# Mutating a minibinder against a Lactobacillus sugar transporter subunit

A loop cysteine, with two arginines nearby, marks the site considered here on subunit IIB of a Lactobacillus PTS glucose/sucrose transporter. Every structure and binding outcome below is a computational prediction, and none comes from an assay.

Target: MNSNYQEVAKKILVAVGGAENIDEVFNCIARLRFYLKDSNKINYQELELIPEVSESKFEDGQLQILLGQDVEKYYQVLINLMKQTDANRGVKKMSKADEKKKTS

Starting minibinder, 91 residues: NQLEELRKILEENDEKNYDFAYRLMKHQPFKSKEEIKKAFRDNIMEDVKYVLGEPEDEETYREIVSDYIDSFFKRHPFRFRFFFRRKRFAQ

Structure prediction before any mutation:
Amino acid sequence: MNSNYQEVAKKILVAVGGAENIDEVFNCIARLRFYLKDSNKINYQELELIPEVSESKFEDGQLQILLGQDVEKYYQVLINLMKQTDANRGVKKMSKADEKKKTS
Amino acid sequence: NQLEELRKILEENDEKNYDFAYRLMKHQPFKSKEEIKKAFRDNIMEDVKYVLGEPEDEETYREIVSDYIDSFFKRHPFRFRFFFRRKRFAQ
């Protein structure tokens, strides 16, 4: 397995500053597109090291990552990774009382 | 053929294209409708060329994409009023 959607999405997530730095993410025909809270956190060197990323550019406040035909698969994996981050925050606030209700 | 593949890609991505156009307008509230349509067209052309390769007939490609965009804005009566005028909506 030389290419793994999850591994690539994790690298992209780190390179854009993590889930907390993402204001909006979406995809189109071939590009994964970000509006970020702080564009200074973009690690372009990390993006360049990802072979599946054919191009990255920042235009009109939008970071664009060219992934090609498989872009929707990268997007879905990325969304799932971001949900895991939100769940971790929620779990830290929900403690002992909620554990008694997890019998189902 | 390449033109049939172009029409298929545009149709298959129609919901994502709606989301993209919405976000373009949301993040560029002072752009005219024509400027938004141009940005939308330019981005679609870049992506389809990457996926399908260089067009055998670029003029026909542009015509098909332009027709799609015109139909797109008729089928999706966007809330340009929210983004075109002064906005207090984001608050």
């Amino acid at each position: 397995m030389n290419s793994n959607y999850q591994e690539v999405a994790k690298k992209i997530l780190v390179a854009v500053g993590g889930a907390e730095n993402i204001d909006e993410v979406f995809n189109c025909i071939a590009r994964l597109r970000f509006y970020l809270k702080d564009s200074n956190k973009i690690n372009y060197q990390e993006l360049e090291l990802i072979p599946e990323v054919s191009e990255s550019k920042f235009e009109d406040g939008q970071l664009q990552i060219l992934l090609g035909q498989d872009v929707e698969k990268y997007y879905q994996v990325l969304i799932n990774l971001m949900k895991q981050t939100d769940a971790n925050r929620g779990v830290k606030k929900m403690s002992k009382a909620d554990e008694k209700k997890k019998t189902s | 053929n390449q033109l049939e593949e172009l029409r298929k890609i545009l149709e298959e991505n129609d919901e994502k294209n709606y989301d993209f156009a919405y976000r373009l307008m949301k993040h560029q509230p002072f752009k005219s409708k024509e400027e938004i349509k141009k940005a939308f067209r330019d981005n679609i052309m870049e992506d389809v060329k990457y996926v399908l390769g260089e067009p055998e007939d670029e003029e026909t490609y542009r015509e098909i994409v332009s027709d799609y965009i015109d139909s797109f804005f008729k089928r999706h009566p966007f809330r340009f009023r929210f983004f075109f005028r002064r906005k207090r909506f984001a608050q």

The binder meets the target mainly through its first two helices. Each mutant is made from, and compared with, the best design so far, called the incumbent. All mutations are in the binder.

## Arginine 23 to glutamine, histidine 27 to glutamine

Set against the incumbent, this mutant is predicted to bind more weakly. Both helix 1 positions face target Glu24. Gln23 offers it a hydrogen bond in place of a salt bridge, while Gln27 loses histidine's hydrogen bond and only rests against target Tyr35. Weaker pairing with Glu24 may explain the decline.

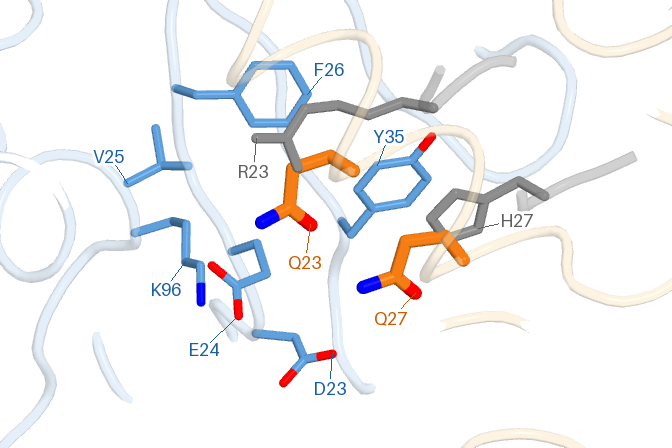
Arginine 23 and histidine 27 to glutamine near target Glu24, Phe26 and Tyr35, with old side chains gray, new ones orange and target residues blue. Each close-up shows one of several predicted models, with close polar atoms joined by dashes; a bond that most other predictions lack is treated as absent in the text.

## Aspartate 19 to asparagine, phenylalanine 20 to histidine

Consider this helix 1 pair: predicted affinity rises. His20 lies against target Phe26 and Arg33, as phenylalanine does, and Asn19 gives up a faint touch on Phe26. These contacts do not explain the gain. The mutant becomes the incumbent, carrying both mutations forward.

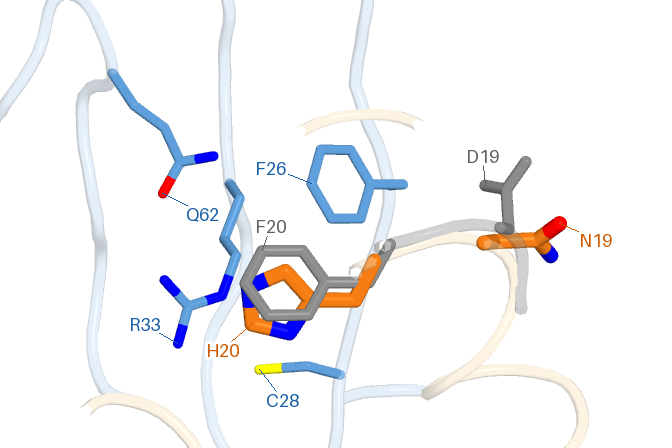
Aspartate 19 to asparagine and phenylalanine 20 to histidine, with target Phe26, Cys28 and Arg33.

## Glutamine 28 to aspartate, isoleucine 44 to proline, glutamate 46 to aspartate

Swap in these three and the binder ends up far weaker in the model. On helix 2, Glu46 forms salt bridges with target Arg31 and Lys57, whereas the shorter aspartate merely grazes Arg31. Proline may also strain that helix, and loop residue 28 loses a slight contact with target Asp60.

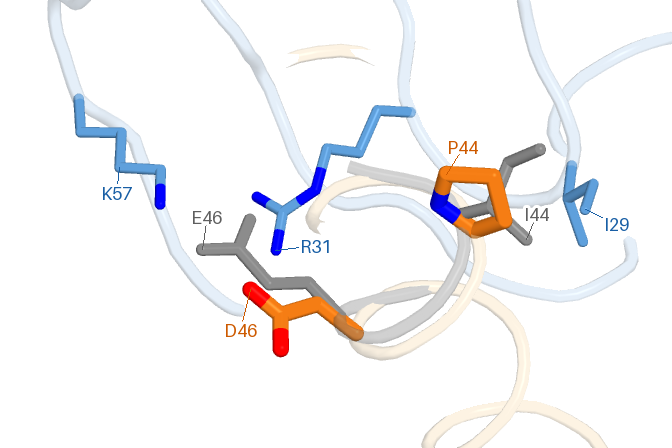
Glutamate 46 to aspartate and isoleucine 44 to proline, with target Ile29, Arg31 and Lys57.

## Histidine 27 to arginine, serine 32 to threonine

This mutant is predicted to engage the target less strongly than the incumbent does. Arg27 trades a hydrogen bond to target Glu24 for salt bridges with both Asp23 and Glu24, and loop residue 32 makes no lasting contact in either form. The added charge pairs look attractive, so the contacts leave the loss unexplained.

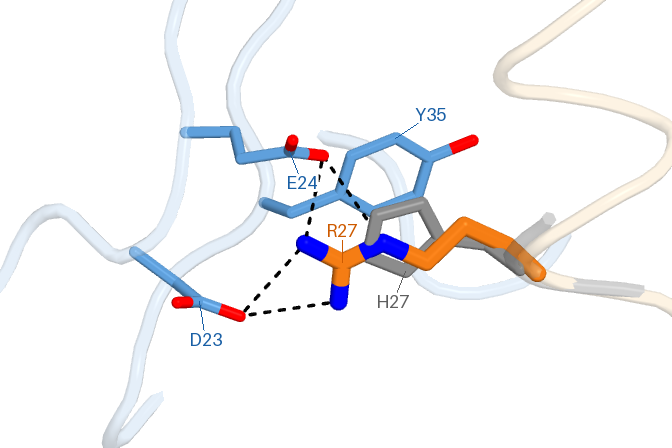
Histidine 27 to arginine, with target Asp23, Glu24 and Tyr35.

## Lysine 16 to glutamine, tyrosine 50 to glutamine

The prediction classes this pair as affinity-reducing. On helix 1, Gln16 loses lysine's salt bridge to target Glu72 and its hydrogen bond to the Cys28 backbone. On helix 2, Tyr50 covers target Ser54, Leu66 and Gly68 and hydrogen-bonds to Ser54, but glutamine reaches only Leu66. Either loss could be responsible.

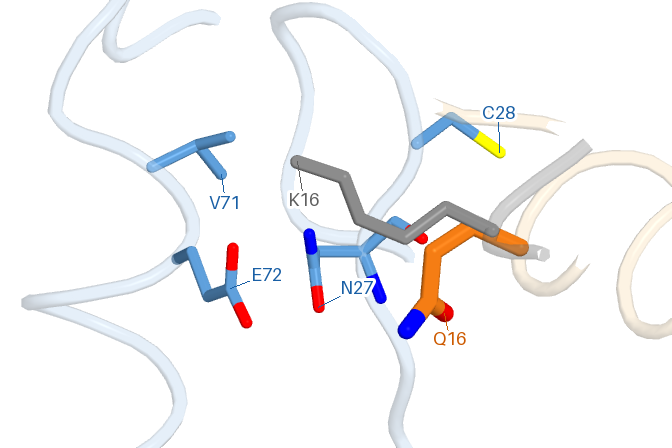
Lysine 16 to glutamine, with target Asn27, Cys28 and Glu72.

## Leucine 24 to isoleucine, lysine 31 to glutamate, isoleucine 44 to leucine

Compared with the incumbent, this mutant is expected to bind far more weakly. Positions 24 and 44 only brush the target before and after, although their new shapes could disturb the binder's own packing. Reversing the charge at loop position 31 removes a salt bridge to target Asp60, a plausible contributor.

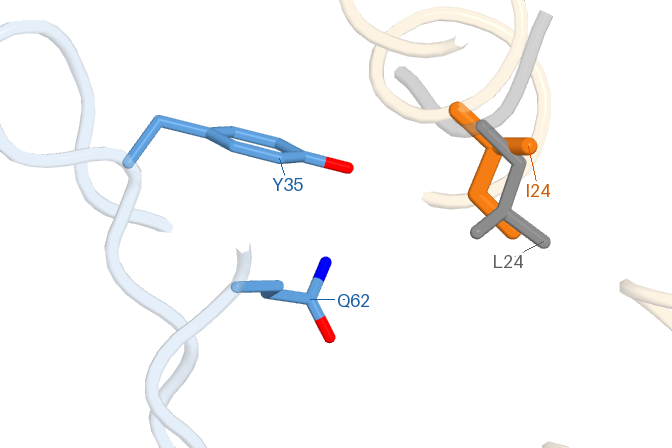
Leucine 24 to isoleucine, with target Tyr35 and Gln62.

## Arginine 23 to tyrosine, leucine 24 to arginine, glutamate 46 to valine

With these mutations, predicted affinity falls sharply. Tyr23 replaces the salt bridge to target Glu24 with a hydrogen bond, Arg24 brings positive charge close to target Arg33, and Val46 loses both of glutamate's salt bridges. The electrostatic match probably suffers in several places at once.

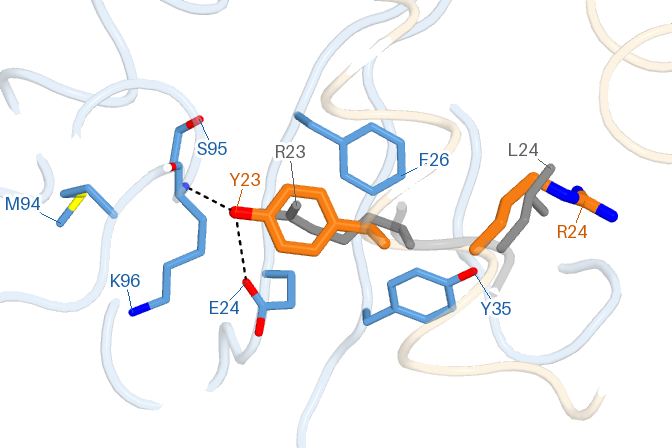
Arginine 23 to tyrosine and leucine 24 to arginine near target Glu24, Phe26 and Tyr35, with the old binder overlaid on the new pose.

## Glutamine 28 to valine, lysine 31 to methionine, glutamate 46 to aspartate

Introduce this trio and the modelled binder becomes much weaker. Both loop positions lose touch with target Asp60. Asp46 here pairs with target Lys57 but not Arg31, suggesting that aspartate has the charge but lacks the reach to hold both.

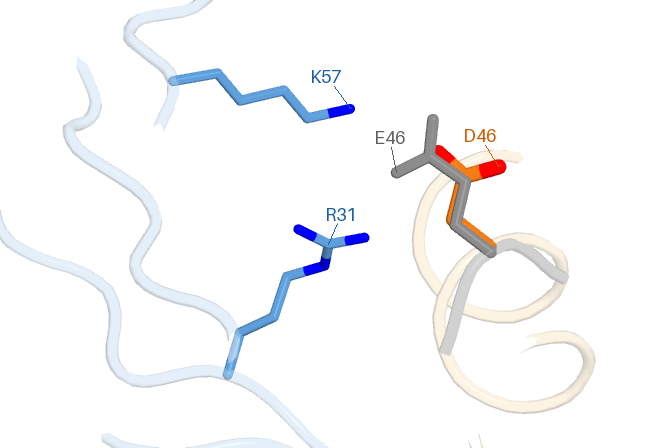
Glutamate 46 to aspartate, with target Arg31 and Lys57.

## Lysine 31 to asparagine, glutamate 46 to tyrosine

In the model, this mutant holds the target less firmly than the incumbent does. Tyr46 leans on target Arg31 and hydrogen-bonds to Glu55, but these contacts apparently cannot offset the missing salt bridges: glutamate's two, Lys31's to target Asp60, and binder Asp47's to target Arg33.

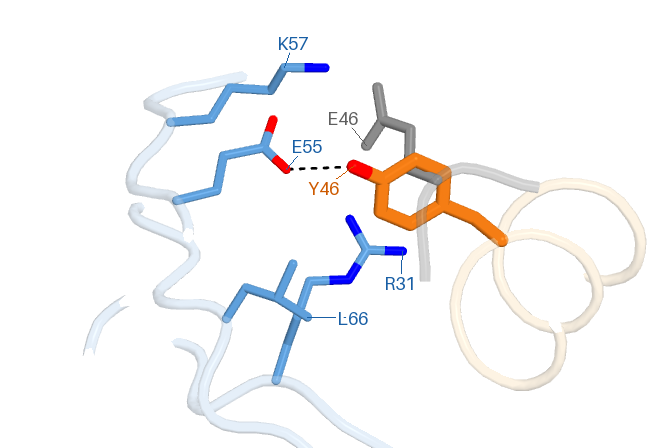
Glutamate 46 to tyrosine, with target Arg31, Glu55, Lys57 and Leu66.

## Arginine 23 to methionine, lysine 31 to glutamine, alanine 39 to lysine

This combination is computed to be affinity-enhancing. Met23 gives up the salt bridge to target Glu24 but still lies against Glu24 and Phe26. Gln31 releases target Asp60, and Lys39 on helix 2, where alanine makes no steady contact, takes over that salt bridge. The handover may help, though no mutation is tested alone. All three enter the new incumbent.

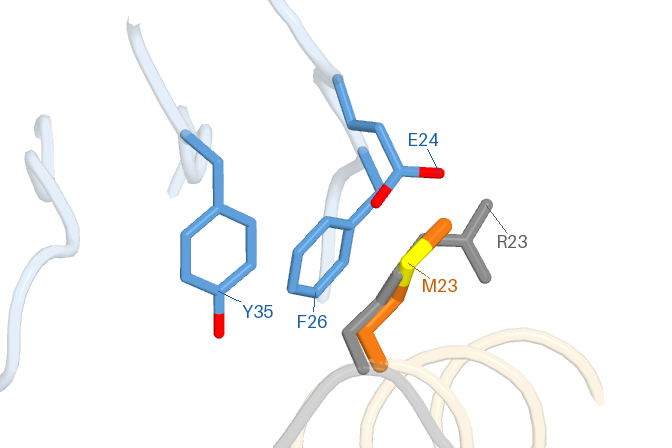
Arginine 23 to methionine, with target Glu24, Phe26 and Tyr35.

## Asparagine 13 to lysine, tyrosine 50 to phenylalanine

Mutant and incumbent are predicted to bind about equally, so the incumbent stays. Lys13 on helix 1 sits against target Ile29, like asparagine. Phe50 loses the hydrogen bond to target Ser54 but still covers Ser54, Leu66 and Gly68, suggesting that the ring matters more than the hydroxyl.

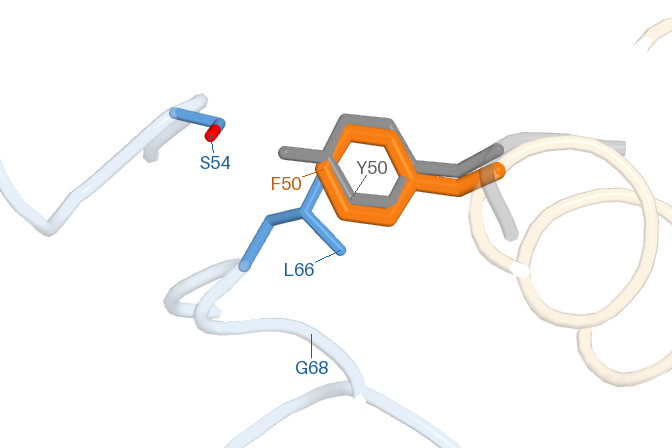
Tyrosine 50 to phenylalanine, with target Ser54, Leu66 and Gly68.

## Asparagine 13 to lysine, lysine 16 to alanine, tyrosine 50 to phenylalanine

Consider all three together: predicted affinity is essentially unchanged from the incumbent's. Only Ala16 distinguishes this mutant from the previous one. It touches target Cys28 but cannot pair with Glu72, so that salt bridge appears dispensable here. By inference, position 50 is the likelier culprit in the earlier mutant with glutamines at 16 and 50.

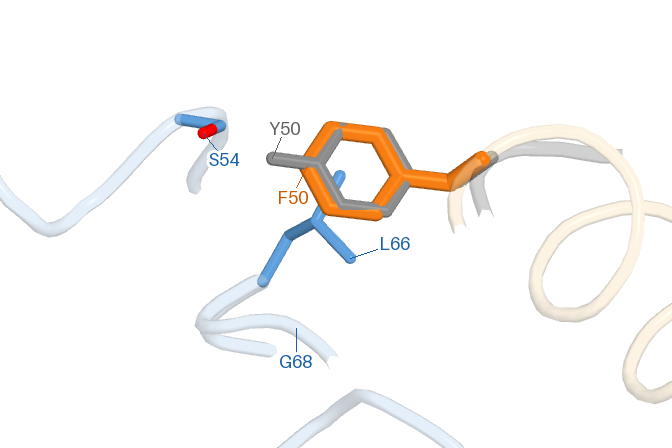
Tyrosine 50 to phenylalanine in this mutant, with target Ser54, Leu66 and Gly68.

## Asparagine 43 to threonine, glutamate 46 to phenylalanine

Make these helix 2 swaps and predicted binding becomes far weaker. Thr43 scarcely reaches target Arg33, which asparagine rests against. Phe46 contacts target Arg31 and Leu66 but forms no salt bridge, and binder Lys16 and Asp47 lose hydrogen bonds to the target backbone. A ring again seems a poor substitute for the carboxylate.

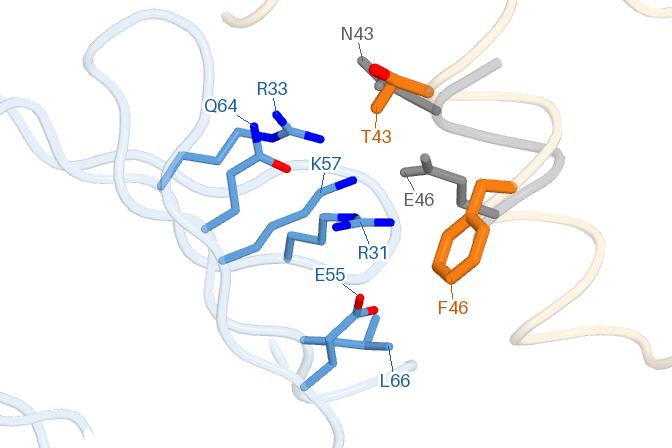
Asparagine 43 to threonine and glutamate 46 to phenylalanine, with target Arg31, Arg33, Lys57 and Leu66.

## Asparagine 19 to glutamine, glutamate 46 to arginine, aspartate 47 to phenylalanine

This mutant is predicted to engage far less strongly than the incumbent, and the model cannot place it reliably. In the incumbent, Asn19 is peripheral, while Asp47 on helix 2 pairs with target Arg31 and Arg33 and hydrogen-bonds to the Ala30 backbone. Removing two acids and adding a positive charge probably ruins the match to this basic patch.

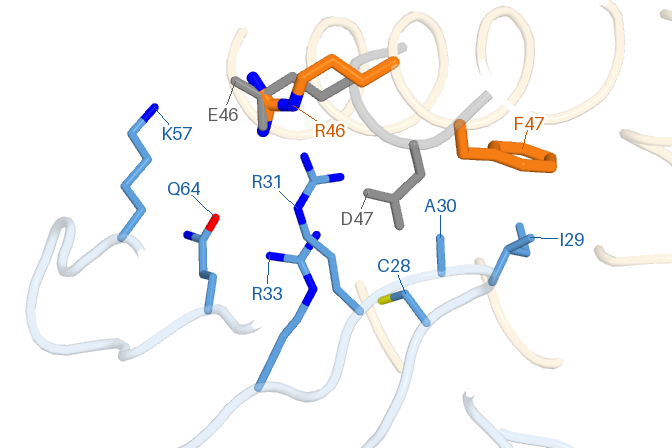
Glutamate 46 to arginine and aspartate 47 to phenylalanine, with target Arg31, Arg33 and Lys57.

## Leucine 24 to phenylalanine, tyrosine 50 to serine

The model marks these mutations as affinity-reducing. Phe24, like leucine, only skims target Tyr35. Ser50 keeps contact with target Leu66 but leaves Ser54 and Gly68, and binder Glu46 loses its salt bridge to target Arg31. This fits a preference for a broad ring at position 50.

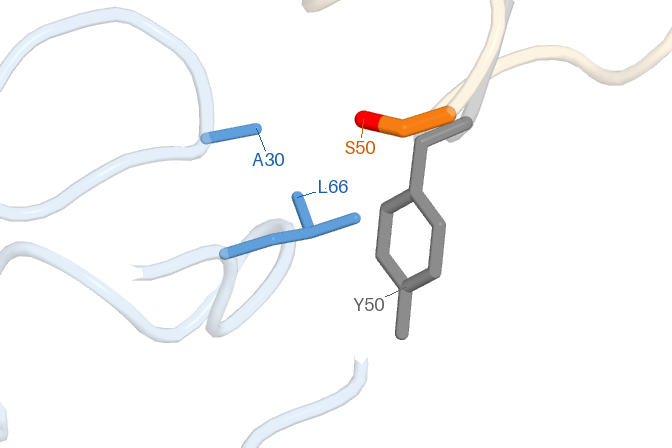
Tyrosine 50 to serine near target Ala30 and Leu66, with the old binder overlaid on the new pose.

## Isoleucine 9 to leucine, asparagine 13 to lysine, tyrosine 50 to phenylalanine

Beside the incumbent, this mutant is expected to bind about the same, and it is not adopted. Lys13 and Phe50 behave as before. Leu9 on helix 1 meets target Ile29 just as isoleucine does, so either hydrophobic shape seems acceptable.

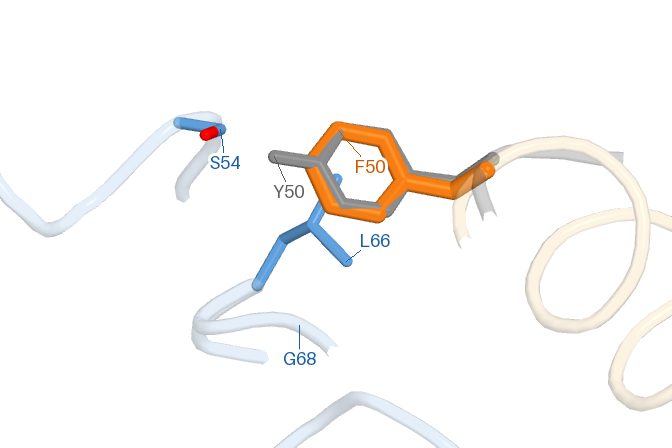
Tyrosine 50 to phenylalanine, shown against target Ser54, Leu66 and Gly68.

## Leucine 10 to isoleucine, histidine 20 to asparagine, isoleucine 44 to glutamate

With this set, computed affinity drops steeply. His20 spans target Phe26, Cys28 and Arg33, whereas Asn20 retains only Phe26. Ile10 loses a marginal contact with target Ile29, and Glu44 places a charge near that hydrophobic residue. The missing ring and the new charge are both plausible causes.

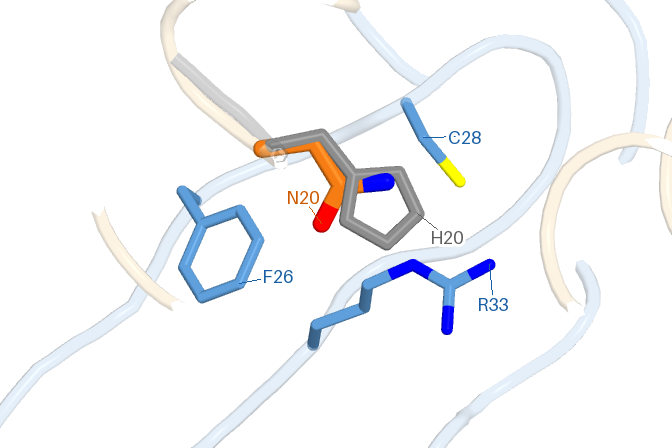
Histidine 20 to asparagine, with target Phe26, Cys28 and Arg33.

## The resulting design

The best design overall carries aspartate 19 to asparagine, phenylalanine 20 to histidine, arginine 23 to methionine, lysine 31 to glutamine and alanine 39 to lysine. It is predicted to bind far better than the starting binder, with a confidently modelled interface.

Final sequence: NQLEELRKILEENDEKNYNHAYMLMKHQPFQSKEEIKKKFRDNIMEDVKYVLGEPEDEETYREIVSDYIDSFFKRHPFRFRFFFRRKRFAQ

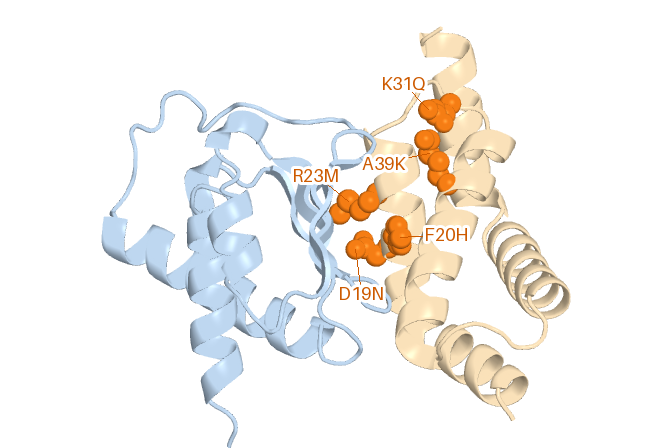
The final complex, with the target pale blue, the binder pale orange and side chains that differ from the start as orange spheres.

## What the target wants from a binder

The predictions favor two acids on helix 2, Glu46 and Asp47, facing target Arg31, Arg33 and Lys57. Every mutant that replaces Glu46 fares worse, even with aspartate, although each carries other mutations. They also favor a lysine paired with target Asp60, supplied from position 39 in the best design.

Rings appear preferred at two binder positions: tyrosine or phenylalanine at 50, over target Ser54, Leu66 and Gly68, and histidine at 20, against target Phe26, Cys28 and Arg33. Binder Met23, Lys26 and His27 surround target Glu24, and isoleucine or leucine at 9 suits target Ile29. Positions 13 and 16 seem more tolerant.

The predictions discourage small or flexible polar replacements for those rings, positive charge facing the target's arginines, and proline within helix 2. Extra salt bridges alone do not guarantee better predicted binding.